Our target is a polymer-forming cytoskeletal protein from the bacterium Sebaldella, or possibly one domain of it.

Here is the target sequence: MGVFSKGNNMISETNITVISQNTELKGDIVTEGIIQIEGKIDGKVVSKDSVIIGTDGIVNGEIYSEEAVINGTLLGKVEATKVKIGERGKVNGTIISEVFAISEGGDFEGDKKMRIKKAESSYSDVSSELS

The site is mostly strands and loops. The strands present hydrophobic side chains, including Ile16, Val18, Ile34 and Ile52, along with the polar Gln36 and Ser50. The acidic Asp49, Glu66 and Glu67 form another part of the surface, and a loop from Asn9 to Thr14 also contributes.

The binder is a nanobody of 124 residues, and it starts out as this: EVQLVESGGGLVRAGGSLRLSCAASLRTDDSFIYLSGWFRQDPGKEREFVAAIGRLGRSTSYPDSVKGRFTISKDNARNAVYLQMNNLKPEDTAVYYCAVKEYNVVTVKNYTYWGQGTQVTVSS

Co-folded model of the target and the binder:
Amino acid sequence: MGVFSKGNNMISETNITVISQNTELKGDIVTEGIIQIEGKIDGKVVSKDSVIIGTDGIVNGEIYSEEAVINGTLLGKVEATKVKIGERGKVNGTIISEVFAISEGGDFEGDKKMRIKKAESSYSDVSSELS
Amino acid sequence: EVQLVESGGGLVRAGGSLRLSCAASLRTDDSFIYLSGWFRQDPGKEREFVAAIGRLGRSTSYPDSVKGRFTISKDNARNAVYLQMNNLKPEDTAVYYCAVKEYNVVTVKNYTYWGQGTQVTVSS
């Protein structure tokens, strides 16, 4: 049985960062890969891939990504192509997205705004996200 | 747990083409495949990286030995990964393995799964 080699680190969107439970970060995070937040962040989280707020995670501030999954708490703003609020997710603030889904049990209080894309920018990334 | 089913191997003459397929099955909604790839191995040698593709399908990676000839792609709706192999050479002869990395957002753990392999033979 072989082991999947570290060749995968040459694909930046595949790196996974985890902010553990009982960790508090005040500041900004910029990553090219997936970030999962189980702790508390007071600041801005930017990802070229996905931001996942775990069930115990809390973000007070802003999220910018291609996709955002809110299974914990967001106080502030999220802007992403696709935003999903899970059954235990809570968002208080602003959601800016092209696609929005909220599971039964999810909680959203605030403003939902449609993300308006220029024609040129909308075509090149959509096929990747849909497949 | 992820199960992988590979297909598309076989015998082809040098200069020909083959397309490998790998279908993955996931048993839970709490996880996803975040990295998929192809590896190959000759008997008695170390397994060689051939191609990788990220979750969104926008990033790919290839070693110089296959760059320009091989193309990896994926269909996320079917959880399937493909390797198009063009301009095949005898040195491409190997058992080709599909591999994926699964990430579970609840347990915050990842695992690597490997297929059983499919033989590709390129004759001169």

We number residues sequentially along each chain, without an antibody numbering scheme. Every structure and outcome here is a computational prediction, and none comes from an assay.

In the starting model, the binder's CDR1 lies against target Thr14, Ile16, Ile34 and Ile52, CDR2 faces the acidic group, and CDR3 reaches Val18 and Gln36. Several binder residues also touch Phe4, near the target's N-terminus. Each mutant is made from the running best and compared with it.

We begin in CDR3 with isoleucine in place of Val105, a mutant that scores above the starting design. The valine makes a backbone hydrogen bond to target Gln36. Isoleucine keeps that bond and also packs against target Ile52, while framework Phe39 picks up a contact with target Val3. The likely benefit is that an extra carbon lets the side chain reach a hydrophobic neighbor. We carry Ile105 forward.

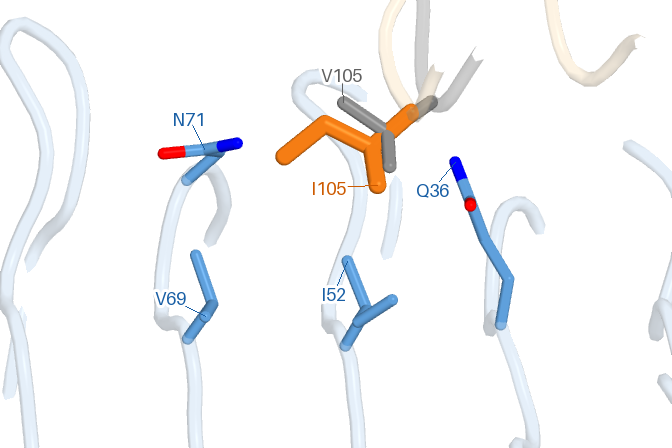
Isoleucine in place of Val105 near target Gln36, Ile52, Val69 and Asn71, with the old side chain in gray, the new one in orange and target residues in blue. Each close-up shows one of several predicted models, with close polar atoms joined by dashes; the text follows the consensus of the predictions, so the two can differ.

With asparagine in place of Ser59, in CDR2, the mutant scores about level with the running best. The serine touches and hydrogen-bonds to target Glu13, whereas asparagine finds no lasting partner. Elsewhere, binder Val108 gains a contact with target Gln36. That gain may offset the loss, or the exposed hydrogen bond may be worth little against competition from water. Serine stays.

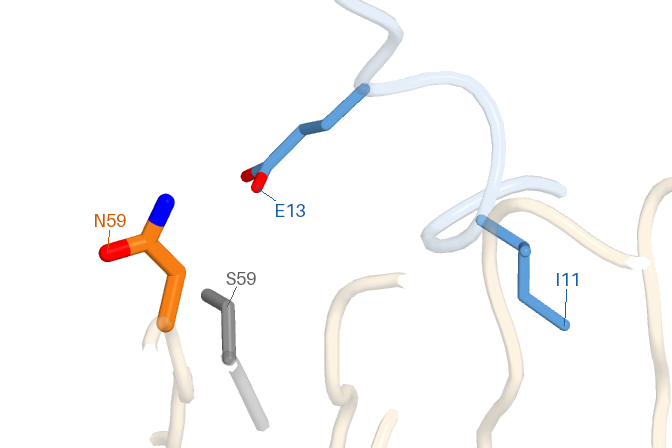
Asparagine in place of Ser59, with target Ile11 and Glu13.

Glycine in place of Arg55, also in CDR2, is predicted to bind more weakly. The arginine forms salt bridges with target Asp49 and Glu67 and a hydrogen bond to Ser50, while glycine only grazes Asp49. The binder shifts, gaining contacts that include a salt bridge from its Asp30 to target Lys84, but its Phe32 leaves target Ile34 and Ile52. We can infer that the arginine helps position the binder, and we keep it.

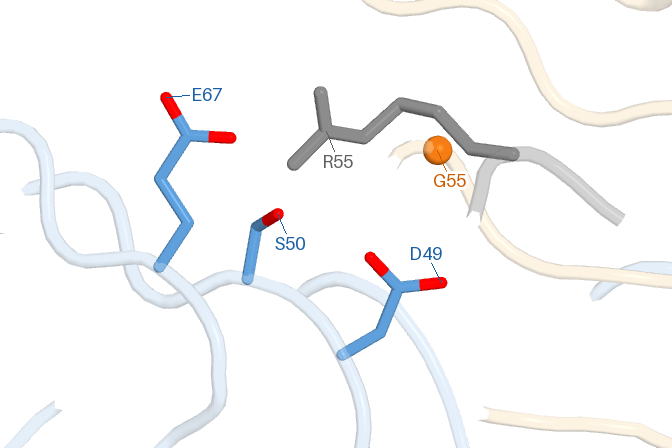
Glycine in place of Arg55, with target Asp49, Ser50 and Glu67.

Back in CDR3, tryptophan in place of Tyr103 is favored by the calculation. The tyrosine rests on target Ile16, Gln36 and Ile52 and hydrogen-bonds to Gln36. Tryptophan retains the bond and now lies across Ile16 and Val18. Binder Val108 also gains Gln36, although binder Arg58 stops packing against target Glu66. The indole plausibly suits this spot because it offers a broad hydrophobic face along with a hydrogen-bond donor. Trp103 joins Ile105 in the running best.

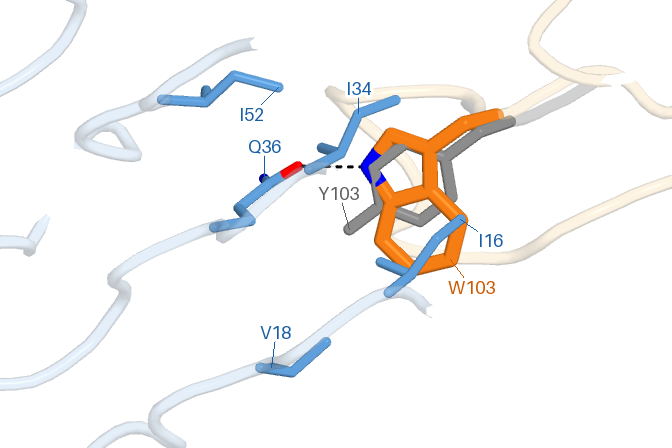
Tryptophan in place of Tyr103, with target Ile16, Val18, Ile34, Gln36 and Ile52.

Now we put glutamate in place of Arg55, and the mutant scores far below the running best. Where arginine pairs with target Asp49 and Glu67, glutamate brings a negative charge up to both. Binder Arg58 also loses its hydrogen bond to the backbone of target Lys48. Reversing the charge costs more than removing the side chain did, which suggests repulsion on top of the lost attraction. Arginine remains.

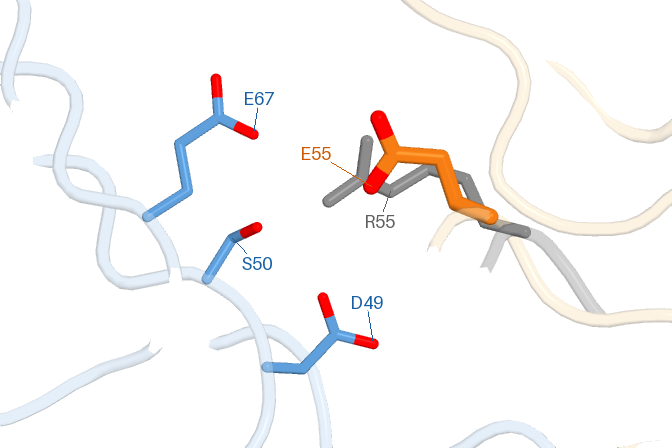
Glutamate in place of Arg55, with target Asp49, Ser50 and Glu67.

Isoleucine in place of Val100, in CDR3, is disfavored by the calculation. The valine only brushes target Phe4, the isoleucine makes no consistent contact, and the binder adopts a different pose. So small a contact does not explain the result. Notice that this is the same substitution that helped at position 105, but here the added carbon finds no partner on the target. We keep valine.

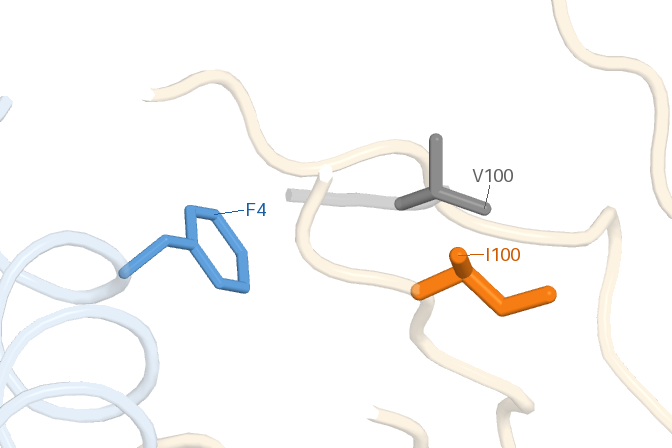
Isoleucine in place of Val100, with target Phe4.

Moving to CDR1, aspartate in place of Leu35 is predicted to bind much more weakly. The leucine sits against target Phe4 and Thr14. With aspartate, the calculation cannot place the binder reliably, so we have no new contacts to read. A short, charged side chain is presumably a poor substitute in a largely nonpolar contact, and the mutation is dropped.

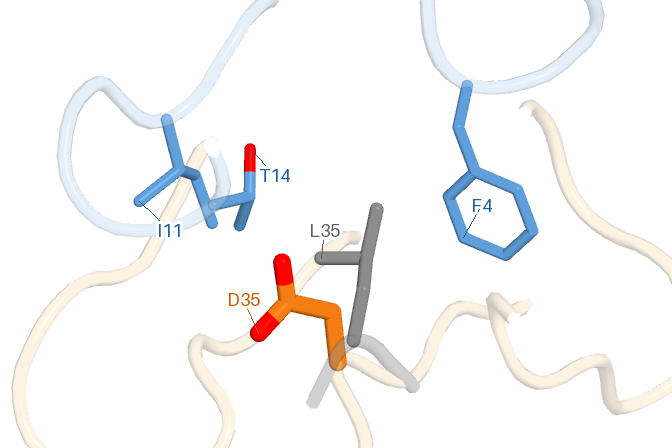
Aspartate in place of Leu35, laid onto the running best's pose, with target Phe4, Ile11 and Thr14.

The calculation strongly disfavors glutamine in place of Trp103. The tryptophan covers target Ile16 and Val18 and hydrogen-bonds to Gln36, while the mutant yields no trustworthy pose. Glutamine can donate a hydrogen bond too, but it has no ring. Taken with the tyrosine we started from, this suggests that aromatic surface matters here and that a donor alone is insufficient. Tryptophan stays.

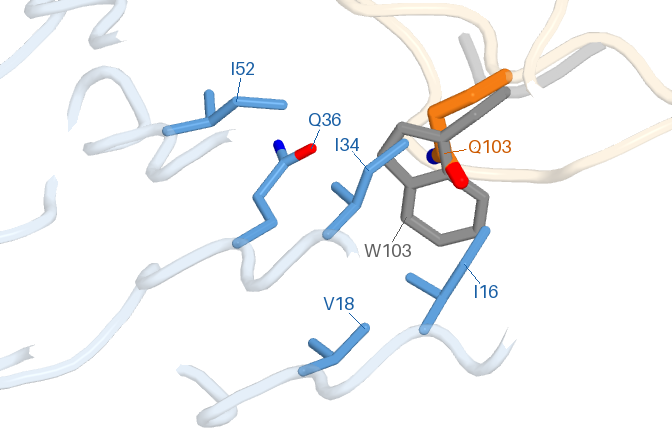
Glutamine in place of Trp103, laid onto the running best's pose, with target Ile16, Val18, Ile34, Gln36 and Ile52.

Glutamate in place of the binder's Tyr34, in CDR1, scores below the running best. The tyrosine spans target Thr14, Ile16 and Ile34, and glutamate holds on to Ile16 alone. Nearby, target Ile11 gains a contact with binder Leu35 and loses one with binder Ser61. The narrower, charged side chain seems unable to cover the surface that the ring does, so we retain tyrosine.

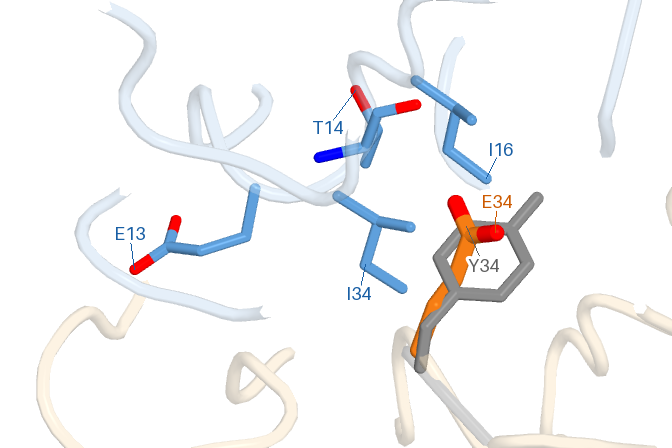
Glutamate in place of binder Tyr34, with target Glu13, Thr14, Ile16 and Ile34.

When we put histidine in place of Leu35, the mutant is predicted to bind more weakly. Like leucine, histidine touches target Phe4, but it exchanges Thr14 for Glu13. The pose shifts, binder Lys101 gains a salt bridge with Glu13, and binder Ser61 leaves target Ile11. The new ion pair evidently does not make up the difference. Both histidine and aspartate point to a preference for a nonpolar side chain here, and leucine is kept.

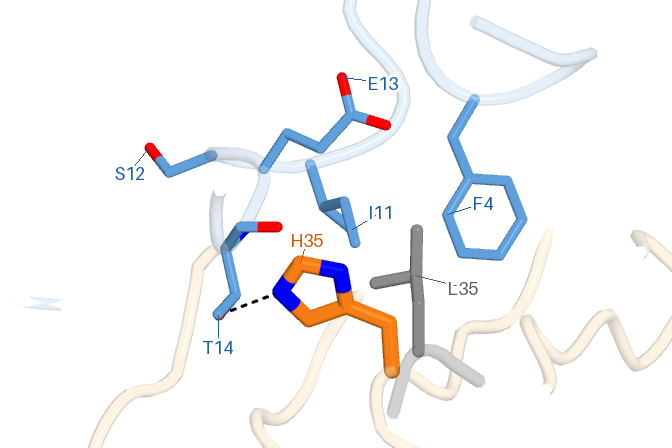
Histidine in place of Leu35, with target Phe4, Ile11, Ser12, Glu13 and Thr14.

Glycine in place of Lys101, in CDR3, is disfavored by the calculation. The lysine leans on target Phe4, whereas glycine has no stable contact and the binder settles in a different pose. The cause could be the lost packing or the flexibility that glycine adds to the loop, and this mutant cannot separate them. Lysine stays.

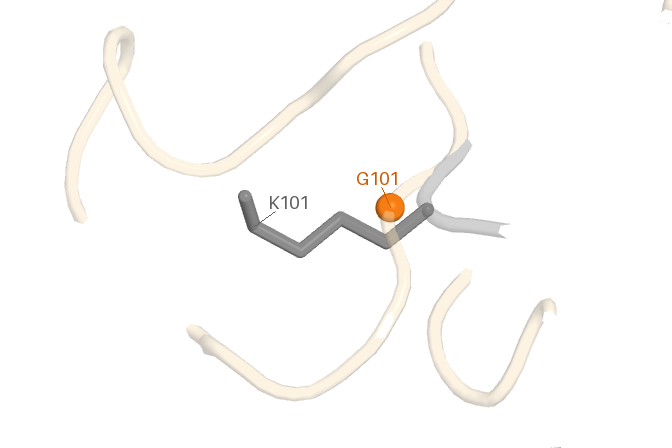
Glycine in place of Lys101, with the earlier binder laid onto the mutant's pose and no target residue close enough to draw.

Methionine in place of Ile105 scores about the same as the running best. The pose moves, yet methionine makes the same backbone hydrogen bond to target Gln36 and the same contact with Ile52. This fits the idea that the position needs a hydrophobic side chain with more reach than valine, and that its exact shape matters less. We continue with isoleucine.

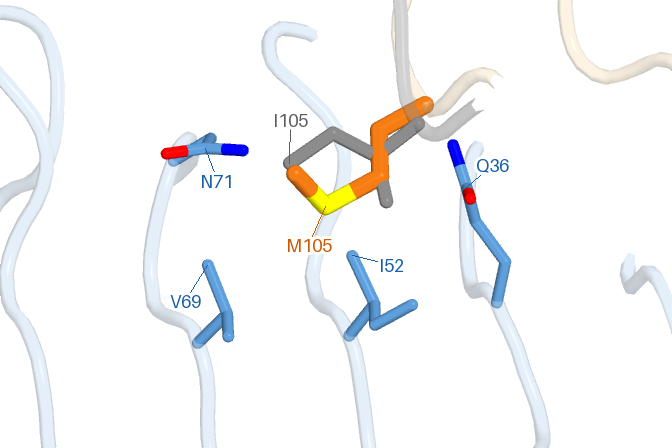
Methionine in place of Ile105, with target Gln36, Ile52, Val69 and Asn71.

Further along CDR3, aspartate in place of Val108 scores far below the running best. The valine nestles against target Val18 and Gln36, and with aspartate no dependable pose emerges. Burying a carboxylate against Val18 would be costly, and the nearby target Glu38 might repel it as well. We hold on to valine.

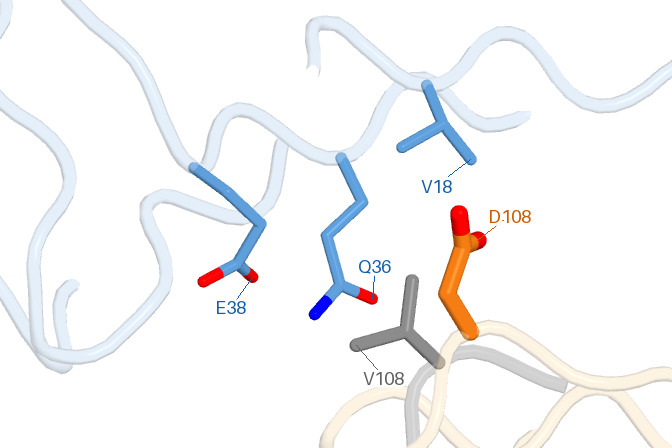
Aspartate in place of Val108, laid onto the running best's pose, with target Val18, Gln36 and Glu38.

In CDR2, valine in place of Gly54 is predicted to bind more tightly. The glycine makes only glancing contact with target Ile11 and Glu13, and the valine just grazes Thr14, so direct contacts do not account for the gain. The pose shifts, and binder Leu56 comes to rest on target Glu67. Meanwhile, binder Leu35 leaves Thr14, and binder Arg58 loses both its hydrogen bond to the Lys48 backbone and a salt bridge with Glu66. Valine may stiffen or reseat the loop, but that is conjecture. We carry Val54 forward.

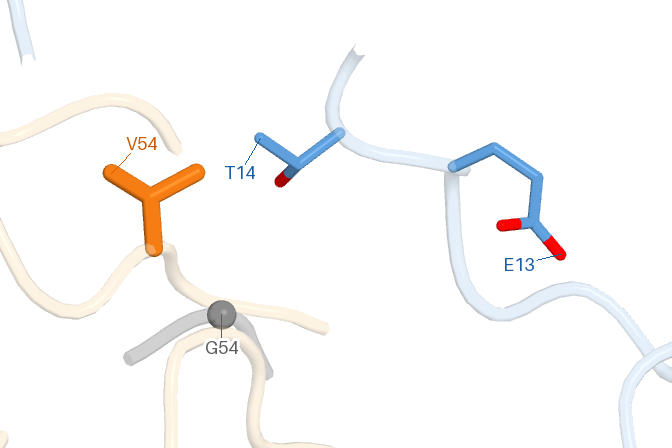
Valine in place of Gly54, with target Glu13 and Thr14.

Proline in place of Ala99, at the base of CDR3, scores below the running best. In this pose neither residue has a persistent contact with the target, so the interface offers no explanation. Proline restricts the backbone and lacks an amide hydrogen, which might disturb the strand leading into the loop. Alanine remains.

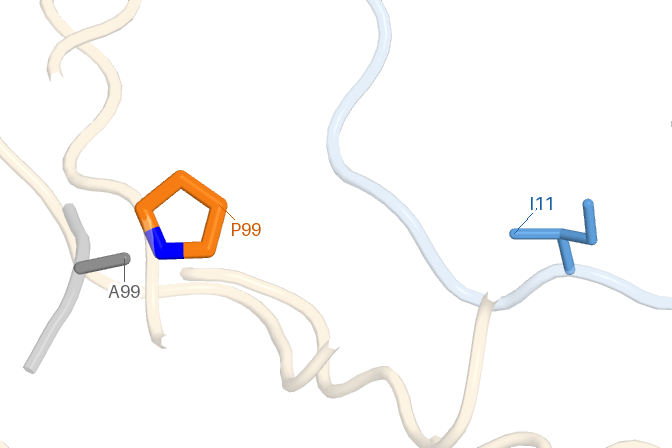
Proline in place of Ala99, with target Ile11.

Leucine in place of the binder's Tyr34 is strongly disfavored by the calculation. The tyrosine lies over target Thr14, Ile16 and Ile34, and the leucine mutant cannot be placed with confidence. Since both leucine and glutamate fall short, charge alone is unlikely to be the issue. The size and flat shape of the ring probably matter, and we keep tyrosine.

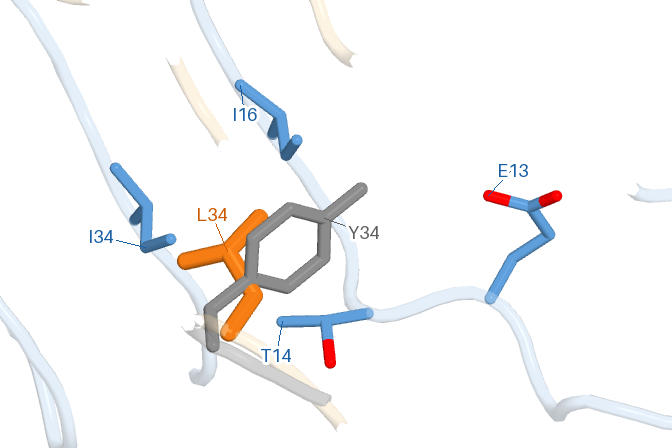
Leucine in place of binder Tyr34, laid onto the running best's pose, with target Glu13, Thr14, Ile16 and Ile34.

The best design overall therefore carries valine in place of Gly54, tryptophan in place of Tyr103 and isoleucine in place of Val105. It scores far above the starting design, although its interface is predicted with only moderate confidence.

Here is its sequence: EVQLVESGGGLVRAGGSLRLSCAASLRTDDSFIYLSGWFRQDPGKEREFVAAIVRLGRSTSYPDSVKGRFTISKDNARNAVYLQMNNLKPEDTAVYYCAVKEWNIVTVKNYTYWGQGTQVTVSS

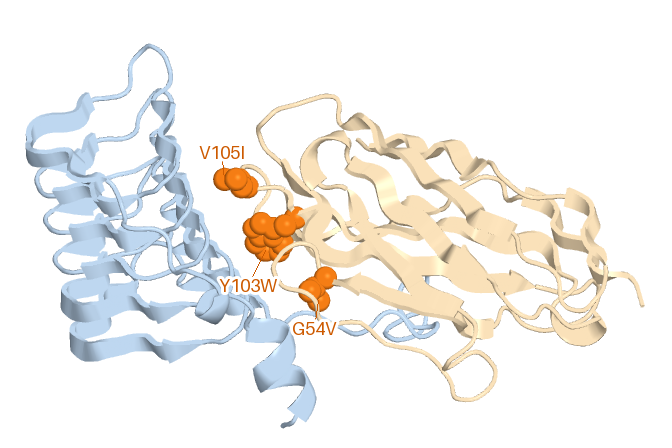
The final complex, with the target in pale blue, the binder in pale orange and the side chains that differ from the start as orange spheres.

So what does this target want from a binder? The predictions favor covering the hydrophobic strand surface formed by its Ile16, Val18, Ile34 and Ile52. On the binder, that means tyrosine at 34, a large aromatic at 103, preferably tryptophan, isoleucine or methionine at 105, and a nonpolar residue such as valine at 108. Binder Phe32 adds to the packing, though it was never varied. Target Gln36 supplies hydrogen bonds to the tryptophan and to the backbone at 105.

At the target's acidic group, the predictions favor arginine at binder position 55, which in the final model pairs with Glu67 and hydrogen-bonds to Ser50. Beside it, valine at 54 is preferred to glycine, for reasons that remain unclear. They also favor keeping binder Leu35 and Lys101, which end up against target Ile11 and Glu13, respectively. Their earlier contacts with Phe4 are gone by then, so the details near the target's N-terminus are less certain.

What the predictions advise against is an acidic side chain at binder position 34, 35, 55 or 108, the loss of the ring at 34 or 103, and glycine at 55 or 101. They also favor leaving Ala99 and Val100 alone, since the mutations tried at the base of CDR3 are disfavored even though those residues hardly meet the target.